Student: The target is the transcription antitermination protein RfaH from Ferrimonas, perhaps a single domain of it: MQGWYLLYCKGKQEATAKMHLEQRQIACFLPETEVERLKGGKRVKELQPLFPNYLFVRFDPHITPIRSIRSVPGVSSLVKTDGQITPVETSLVVSLRQRDVASSSMRDLPEVGDRVRILEGPFAELEAVYAEPDGETRSMLLLQLLGKQQRLSMDNLSFGRL
The binder is a 73-residue minibinder, and this is the starting design: GEEEKERLERELDEKFIEKGQLFLEFFSLLTQLAKSKSPKEKRILRRMIREKIRQIIRIMVEIQRIEEELANQ

The two are predicted to dock like this:
């Protein structure tokens, strides 16, 4: 059966791997997040992978040999547990794709720098820092994930003040 | 020398593979939390998730140390 799997892409080659896999008609998902960086003294918004060096791939190992995936440029290996590749639950991948579930909010928003708790989605229960509104129904949060700060746009109903 | 660089590169790959395994475990815990209806089970799962995040952060610190050591070769 088709399943979602995790690839390790050494040297941050996940975008390269995605391109080559998609050219072979193999579905991929590279979750990205927006971050602000200072370049030349100006704040610039850039997209970067949410999980650097990793890429989600959808295939059926009974039809597509693992070797065919592993040999794709940009792919280093498939992530295994107990010596076998382990699928990621499809519900998790869908949640990552659909982070912007629409819902209006009338509650008071946190102030810049306030700590908040994420209430739903793949990062539920994690703490983040409120950064700024992102339109009327959403806000940007700063999340310390994996030792790096990540900016996330979330619906205002999907986080709560601590 | 070159032998040290190759050893560090192999160690780095091993740490990334280990981090990927931790990610799979983390994703599984998140899925279990989303499906759970029990407040007691949810508290346990949240604690396990926090510990898994700490494990992931520790391996990322190790990766950073190795990357810095490689940059000095």
């Amino acid at each position: 059966m088709q399943g979602w799997y995790l690839l390790y892409c050494k040297g941050k080659q996940e975008a390269t791997a995605k391109m080559h896999l998609e050219q072979r008609q193999i579905a991929c998902f590279l979750p990205e997040t927006e971050v602000e960086r200072l370049k030349g003294g100006k704040r610039v918004k850039e997209l970067q992978p949410l999980f650097p060096n990793y890429l989600f791939v959808r295939f059926d190992p009974h039809i597509t040999p693992i070797r065919s995936i592993r040999s794709v440029p940009g792919v280093s290996s498939l992530v295994k547990t107990d010596g076998q590749i382990t699928p990621v639950e499809t519900s998790l991948v869908v949640s990552l794709r659909q982070r912007d579930v629409a819902s209006s909010s009338m509650r008071d928003l946190p102030e810049v720098g306030d700590r908040v708790r994420i209430l739903e989605g793949p990062f539920a229960e994690l703490e983040a820092v409120y950064a700024e509104p992102d339109g009327e129904t959403r806000s940007m949060l700063l999340l310390q994930l994996l030792g790096k700060q990540q900016r996330l746009s979330m619906d205002n109903l999907s986080f709560g003040r601590l | 020398g070159e032998e040290e660089k190759e050893r560090l590169e192999r160690e780095l790959d091993e740490k990334f593979i280990e981090k990927g395994q931790l990610f799979l475990e983390f994703f599984s815990l998140l899925t279990q939390l989303a499906k759970s209806k029990s407040p007691k089970e949810k508290r346990i799962l949240r604690r396990m998730i926090r510990e898994k995040i700490r494990q992931i952060i520790r391996i990322m610190v190790e990766i950073q140390r190795i990357e810095e050591e490689l940059a000095n070769q």
How does it sit on the target?

Tutor: Mostly through helix 1. The binder's F16, F23, L24 and F27 lie on a greasy, partly aromatic surface that includes the target's L6, Y8, F51, Y54, F56 and V79. At one edge, the binder's D13 hydrogen-bonds to the target's Y8 and forms a salt bridge with its K10. Helix 2 adds R46, paired with the target's E125, plus I53 and M60 on L126 and L146. All of this, structures and outcomes alike, is computed by a prediction model and untested by experiment.

Student: Trial 1 is F23Y, in the middle of helix 1. It keeps the ring and adds a hydroxyl. What happens?

Tutor: The calculation neither favors nor disfavors it, so the starting design stays the reference. Y23 still rests on the target's F51 and Y54, though the binder shifts a little. The shared aromatic ring probably explains why so little changes.

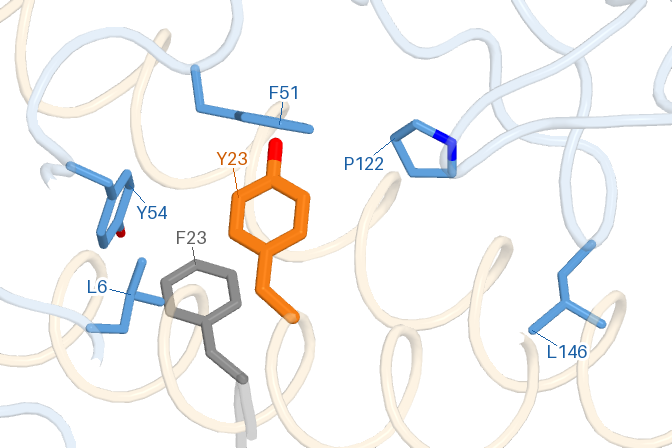
Close-up of F23Y, with the old side chain in gray, the new one in orange and target residues including F51, Y54 and L146 in blue. The close-ups each come from a single predicted structure, whose polar contacts are dashed; the text goes by what most predictions agree on, which may be fewer bonds.

Student: Trial 2 is F16V, nearer the start of helix 1, which trades a large aromatic ring for a small branched side chain.

Tutor: This one is strongly disfavored by the calculation, and the reference is unchanged. In the reference, F16 covers the target's Y8, N53 and Y54, and its backbone hydrogen-bonds to Y54. With V16 the model can't place the binder reliably, so there are no new contacts to interpret. Lost size and aromaticity are a likely cause.

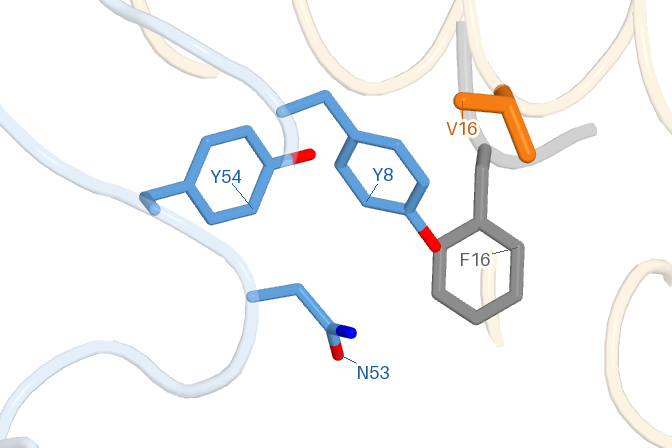
Close-up of F16V beside the target's Y8, N53 and Y54.

Student: Trial 3 is F16G, which removes the side chain at that position altogether.

Tutor: Again the calculation strongly disfavors the change, and F16 stays. G16 keeps the backbone hydrogen bond to the target's Y54 but loses all the side-chain packing. The binder shifts, and D13 swaps its hydrogen bond to the target's Y8 for one to S76. The backbone bond alone seems unable to make up for the missing ring.

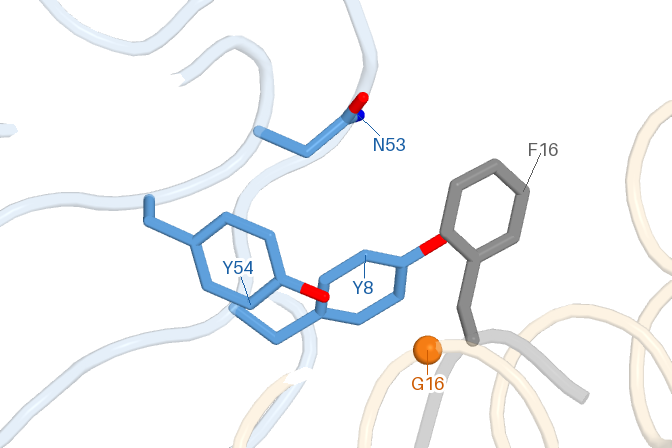
Close-up of F16G beside the target's Y8, N53 and Y54.

Student: Trial 4 joins two substitutions, F16L/F23W: a greasy but non-aromatic residue at 16 and a larger aromatic at 23.

Tutor: The pair is strongly disfavored by the calculation, so neither is kept. L16 touches only the target's Y8, losing N53, Y54 and the backbone hydrogen bond. W23 keeps F51 and Y54 and adds L146. The losses at 16 look like the likelier problem, but the pair doesn't separate the two effects.

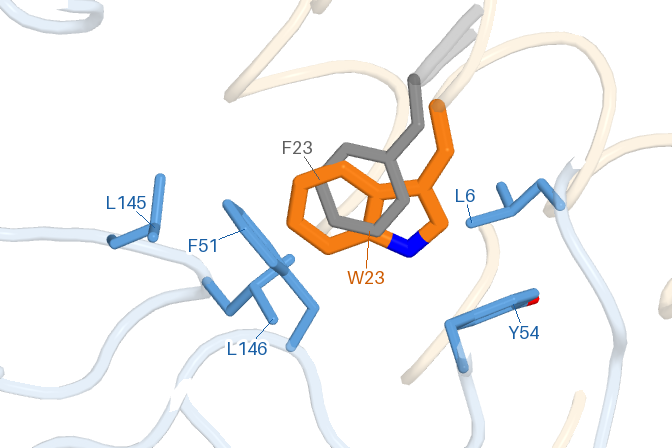
Close-up of F23W from the F16L/F23W pair, with the target's F51, Y54 and L146.

Student: Trial 5 is Q21E/F23Y. F23Y returns, now beside a substitution that puts a negative charge on helix 1.

Tutor: The calculation favors this pair, and Q21E/F23Y becomes the reference. Q21's side chain had a hydrogen bond to the backbone of the target's K80; E21 gives that up and sits only loosely near V79, K80 and T81. Y23 gains contact with L146, and L24 now reaches K80. As F23Y alone changes little, Q21E seems to matter, perhaps because its charge suits nearby K80. Q21E isn't tried alone, though, so the credit stays shared.

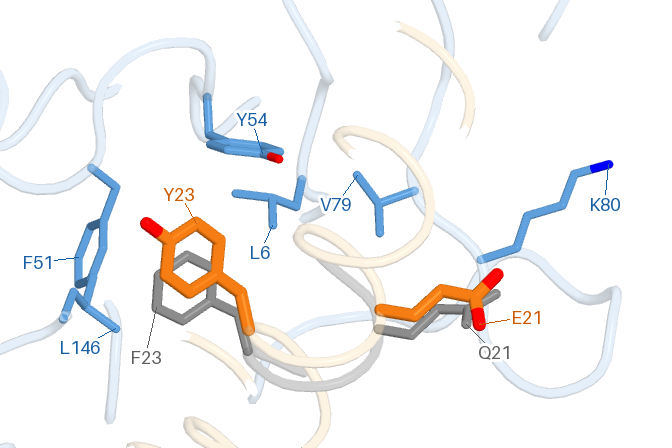
Close-up of Q21E/F23Y, with target residues including F51, Y54, K80 and L146.

Student: Trial 6 is R46G on helix 2, which swaps a long, positively charged side chain for none.

Tutor: It is favored by the calculation and joins the reference, which now carries Q21E/F23Y/R46G. R46 had a salt bridge with the target's E125 but also sat near the like-charged R117. Without it the binder shifts: Y23 hydrogen-bonds to the target's Q150, and F26 packs against L142 and L143. L30 leaves P122 and M60 leaves L146. The added greasy contact plausibly outweighs the lost salt bridge.

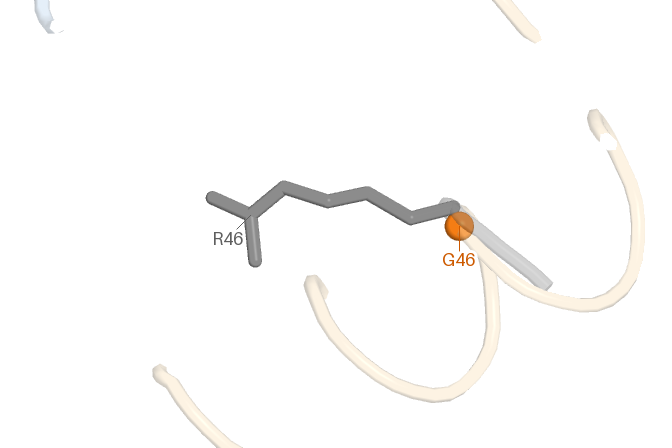
Close-up of R46G, with the old binder laid onto the new pose and no target residue near enough to be drawn.

Student: Trial 7 is E25Q on helix 1, which removes a charge but keeps nearly the same shape.

Tutor: The calculation sees no real difference, and E25 remains. E25 only grazes the target's T81, and Q25 has no lasting contact at all. Elsewhere, L33 gains a backbone hydrogen bond to the target's R138, while R50 moves from Y130 to F123. A residue this lightly engaged probably has little to lose.

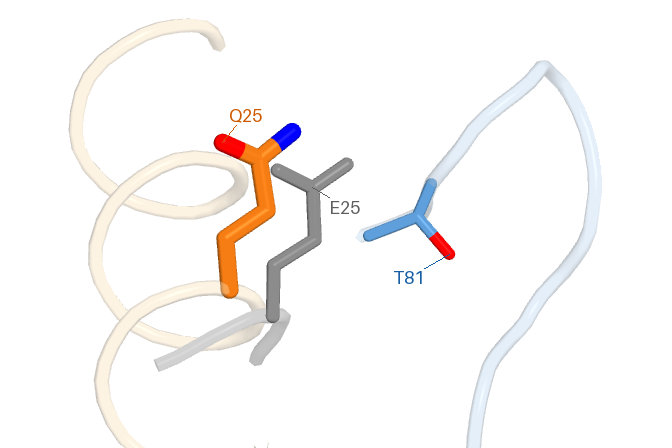
Close-up of E25Q near the target's T81.

Student: Trial 8 is F16G/I57Y. The glycine at 16 meets the newer reference, along with a tyrosine on helix 2.

Tutor: The pair is disfavored by the calculation, and the reference holds. G16 once more keeps only its backbone hydrogen bond to the target's Y54. Y57 merely brushes P122, where I57 had no steady contact. The binder shifts, losing Y23's hydrogen bond to Q150 and the packing of F26 and F27 on L143. The result fits the earlier losses at 16, though I57Y may contribute.

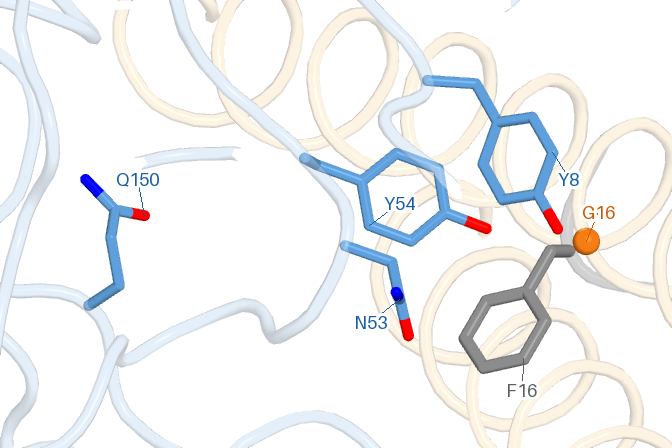
Close-up of F16G from the F16G/I57Y pair, with the target's Y8, N53, Y54 and Q150.

Student: Trial 9 is L30I/Q64A: one greasy residue for another on helix 1, and a smaller side chain on helix 2.

Tutor: It comes out level in the calculation, so neither substitution is adopted. In the reference, L30 packs on the target's S139, L142 and L143, with a backbone hydrogen bond to S139. I30 loses that bond but packs on R138, L141 and L142. Position 64 has only faint contact either way. Similar size and greasiness at 30 may be enough here.

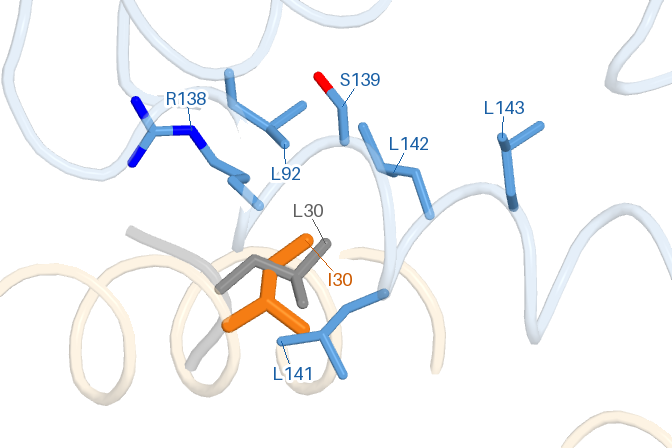
Close-up of L30I, with target residues including R138, S139, L142 and L143.

Student: Trial 10 is F27V/T31R, both on helix 1: a smaller greasy residue at 27 and a long, charged one at 31.

Tutor: The calculation strongly disfavors the pair, and both original residues stay. F27 fills a greasy site formed by the target's F51, F56, V88, L92 and L143, while T31 lies against E89. The model finds no dependable placement for the variant, so its contacts can't be read. V27's smaller size could leave that site underfilled, but T31R can't be ruled out as a cause.

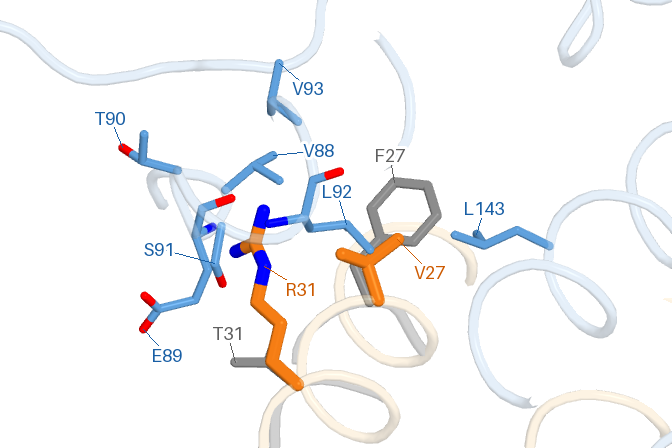
Close-up of F27V/T31R laid onto the earlier design's pose, with target residues including V88, E89, L92 and L143.

Student: Trial 11 is D13E/L33E. Position 13 keeps its charge on a longer side chain, and position 33 changes from greasy to charged.

Tutor: Together they are strongly disfavored by the calculation, and the reference stands. D13's hydrogen bond to the target's Y8 and salt bridge with K10 both fade to loose contact. L33 packs on R138, but E33 holds nothing steadily. The binder also shifts, costing F26 its contacts with L142 and L143. The longer acid may fit less well at 13, but the pair hides each share.

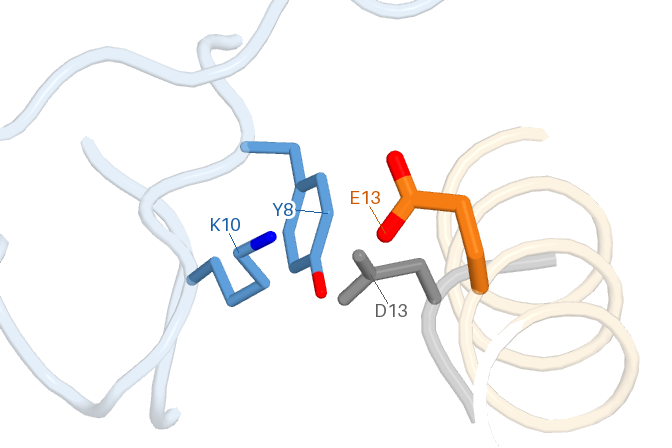
Close-up of D13E from the D13E/L33E pair, with the target's Y8 and K10.

Student: Trial 12 is L24V/I56M, with one greasy residue replacing another on each helix.

Tutor: The calculation rates it about even, and the reference is kept. V24 still packs on the target's L6, V79 and T81, trading K80 for T86. M56 loses I56's contact with L146. The shift also costs Y23 its hydrogen bond to Q150, yet the prediction barely moves. Position 24 stays greasy, which may be what counts.

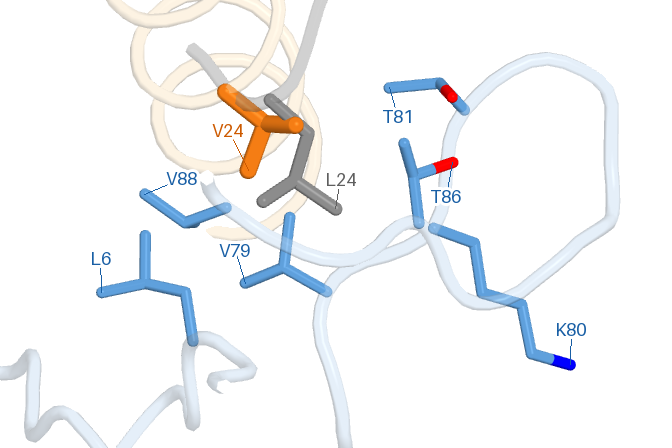
Close-up of L24V, with target residues including L6, V79, K80, T81 and T86.

Student: Trial 13 is D13E/I57K. The longer acid returns, this time with a positive charge on helix 2.

Tutor: The calculation disfavors this pair, so D13 and I57 remain. E13 keeps the hydrogen bond to the target's Y8 but loses the salt bridge with K10. Position 57 has no steady contact before or after. The binder shifts, and F26 leaves L142 and L143. Side-chain length at 13 is again a plausible reason, though I57K isn't tested alone.

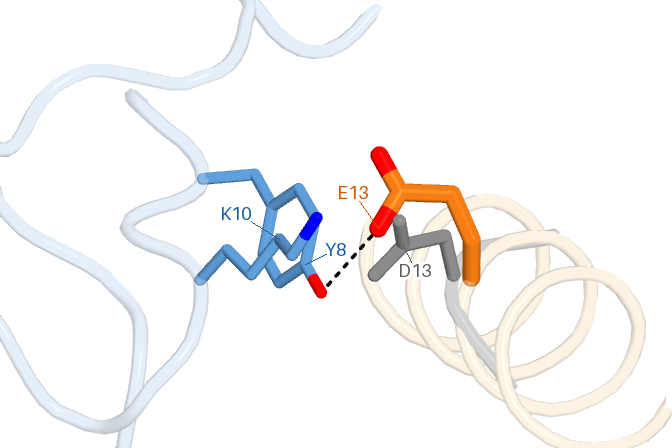
Close-up of D13E from the D13E/I57K pair, with the target's Y8 and K10.

Student: Trial 14 is F27W, a larger aromatic at 27 on helix 1.

Tutor: It is disfavored by the calculation, and F27 is retained. W27 holds the target's F51, F56 and L92 and adds L6, but loses V88 and L143. The binder shifts, and F26 loses L142 while Y23 loses its hydrogen bond to Q150. The bulkier ring may be too large for this site.

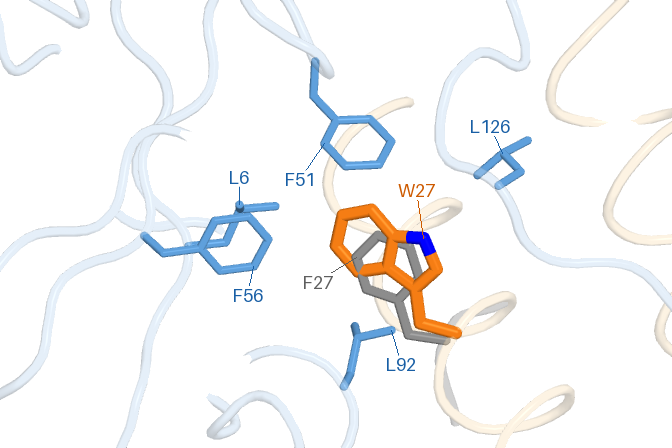
Close-up of F27W, with the old binder laid onto the new pose and target residues including L6, F51, F56 and L92.

Student: Trial 15 is L24M/F26L, two greasy-for-greasy substitutions close together on helix 1.

Tutor: The calculation is indifferent, and neither is carried forward. M24 keeps the target's L6 and V79 and picks up V88 in place of K80 and T81. L26 is left with a faint touch on L146, where F26 packs on L142, L143 and L146. Why that loss costs so little isn't clear from the contacts.

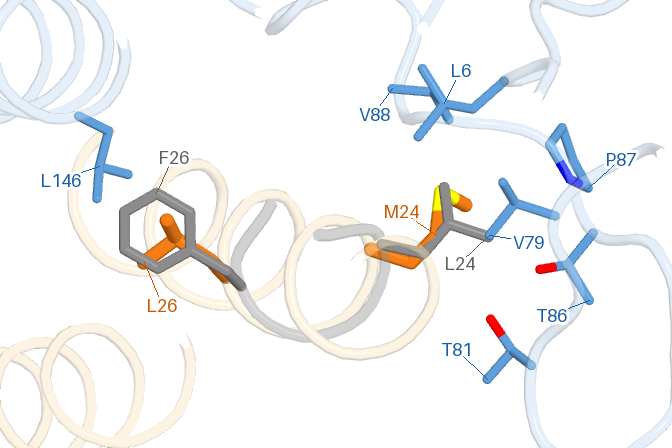
Close-up of L24M/F26L, with target residues including L6, V79, V88 and L146.

Student: Trial 16 is R54V on helix 2, a positive charge exchanged for a small greasy side chain.

Tutor: There is no clear preference in the calculation, so R54 stays. R54 has no steady contact with the target, whereas V54 packs on P122. One small greasy contact probably adds little.

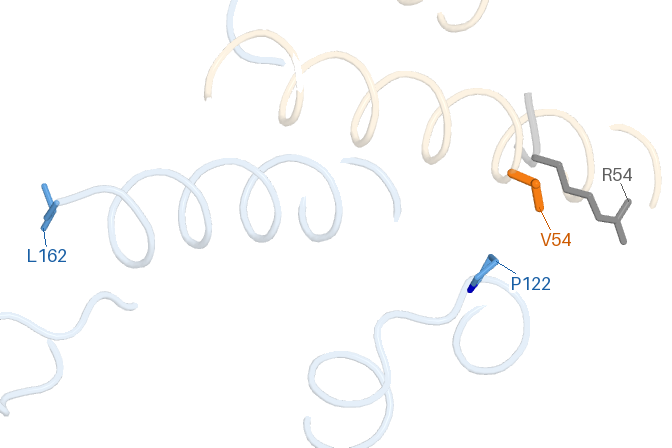
Close-up of R54V, with the target's P122 and L162.

Student: Trial 17 is F27E/R54F, which puts a charge at 27 and an aromatic on helix 2.

Tutor: The calculation disfavors the pair, and the reference doesn't change. The binder settles in a different pose: E27 hydrogen-bonds to the target's S95, and F54 packs on L6, Y54 and V79. A charge is a poor match for the greasy site F27 occupies, which may be why the original pose is lost, though R54F could also draw the binder away.

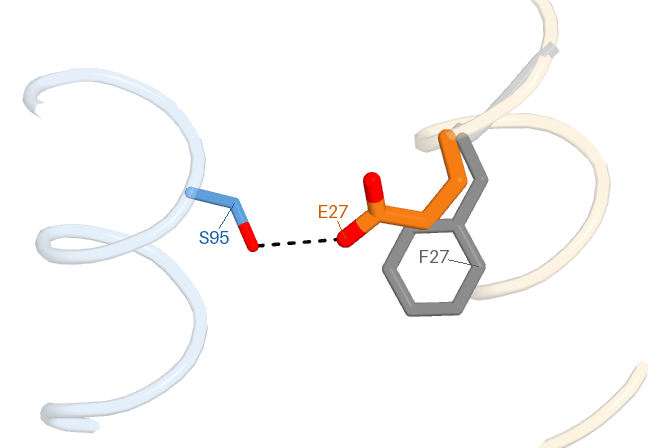
Close-up of F27E from the F27E/R54F pair, with the old binder laid onto the new pose and the target's S95.

Student: Trial 18 is L30E on helix 1, a charge in place of a greasy side chain.

Tutor: The calculation strongly disfavors it, and L30 is kept. E30 loses the packing on the target's S139, L142 and L143 as well as the backbone hydrogen bond to S139. The binder shifts, and F26 lets go of L142 and L143 too. A charged group is probably a bad match for this leucine-rich patch.

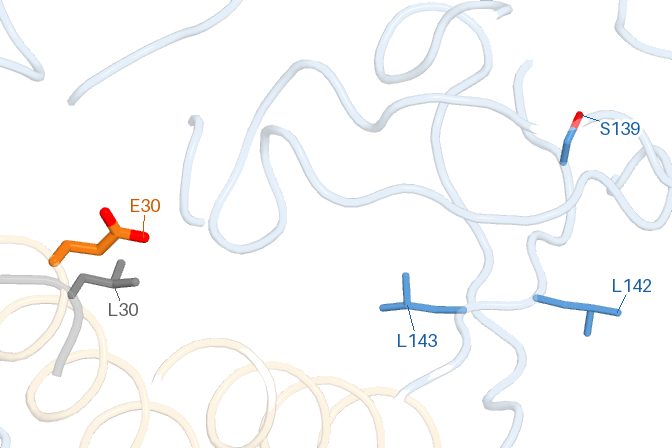
Close-up of L30E, with the target's S139, L142 and L143.

Student: Which design comes out on top overall?

Tutor: The one carrying Q21E/F23Y/R46G, which the calculation strongly favors over the starting design: GEEEKERLERELDEKFIEKGELYLEFFSLLTQLAKSKSPKEKRILGRMIREKIRQIIRIMVEIQRIEEELANQ

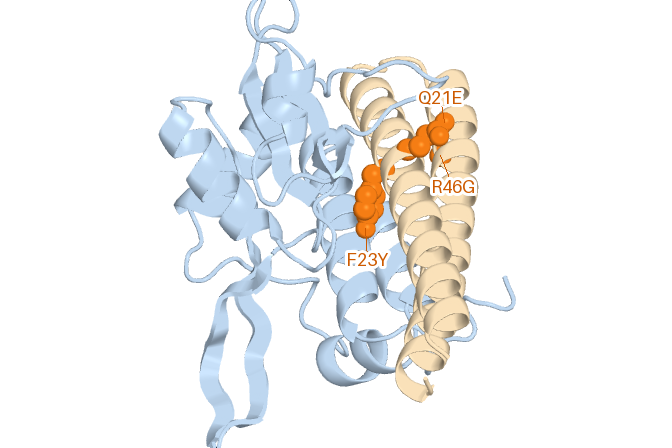
The whole final complex, with the target in pale blue, the binder in pale orange and the side chains that differ from the start as orange spheres.

Student: So what does this target want from a binder?

Tutor: The predictions favor a greasy, well-filled helix 1 with an acid at one edge. Position 16 wants phenylalanine against the target's Y8, N53 and Y54: glycine fails alone, as does valine, and leucine fails in a pair. Position 27 wants phenylalanine too, since tryptophan alone is disfavored, as are the pairs containing valine or glutamate. Position 30 needs a greasy side chain for the target's L142 and its neighbors; isoleucine is tolerated in a pair, glutamate alone is not.

At 13, aspartate suits Y8 and K10, and both pairs with glutamate do worse. Position 24 accepts leucine, valine or methionine, the latter two seen only in pairs. Position 23 takes phenylalanine or tyrosine, with the gain appearing only when Q21E is present. On helix 2, losing R46 helps, which warns against assuming that every salt bridge pays.

What to avoid is a charge facing the greasy patches, a shrunken side chain at 16, and effort spent on positions that hardly touch the target, such as 25. These remain patterns in predictions, and whether any of these designs really binds is unknown.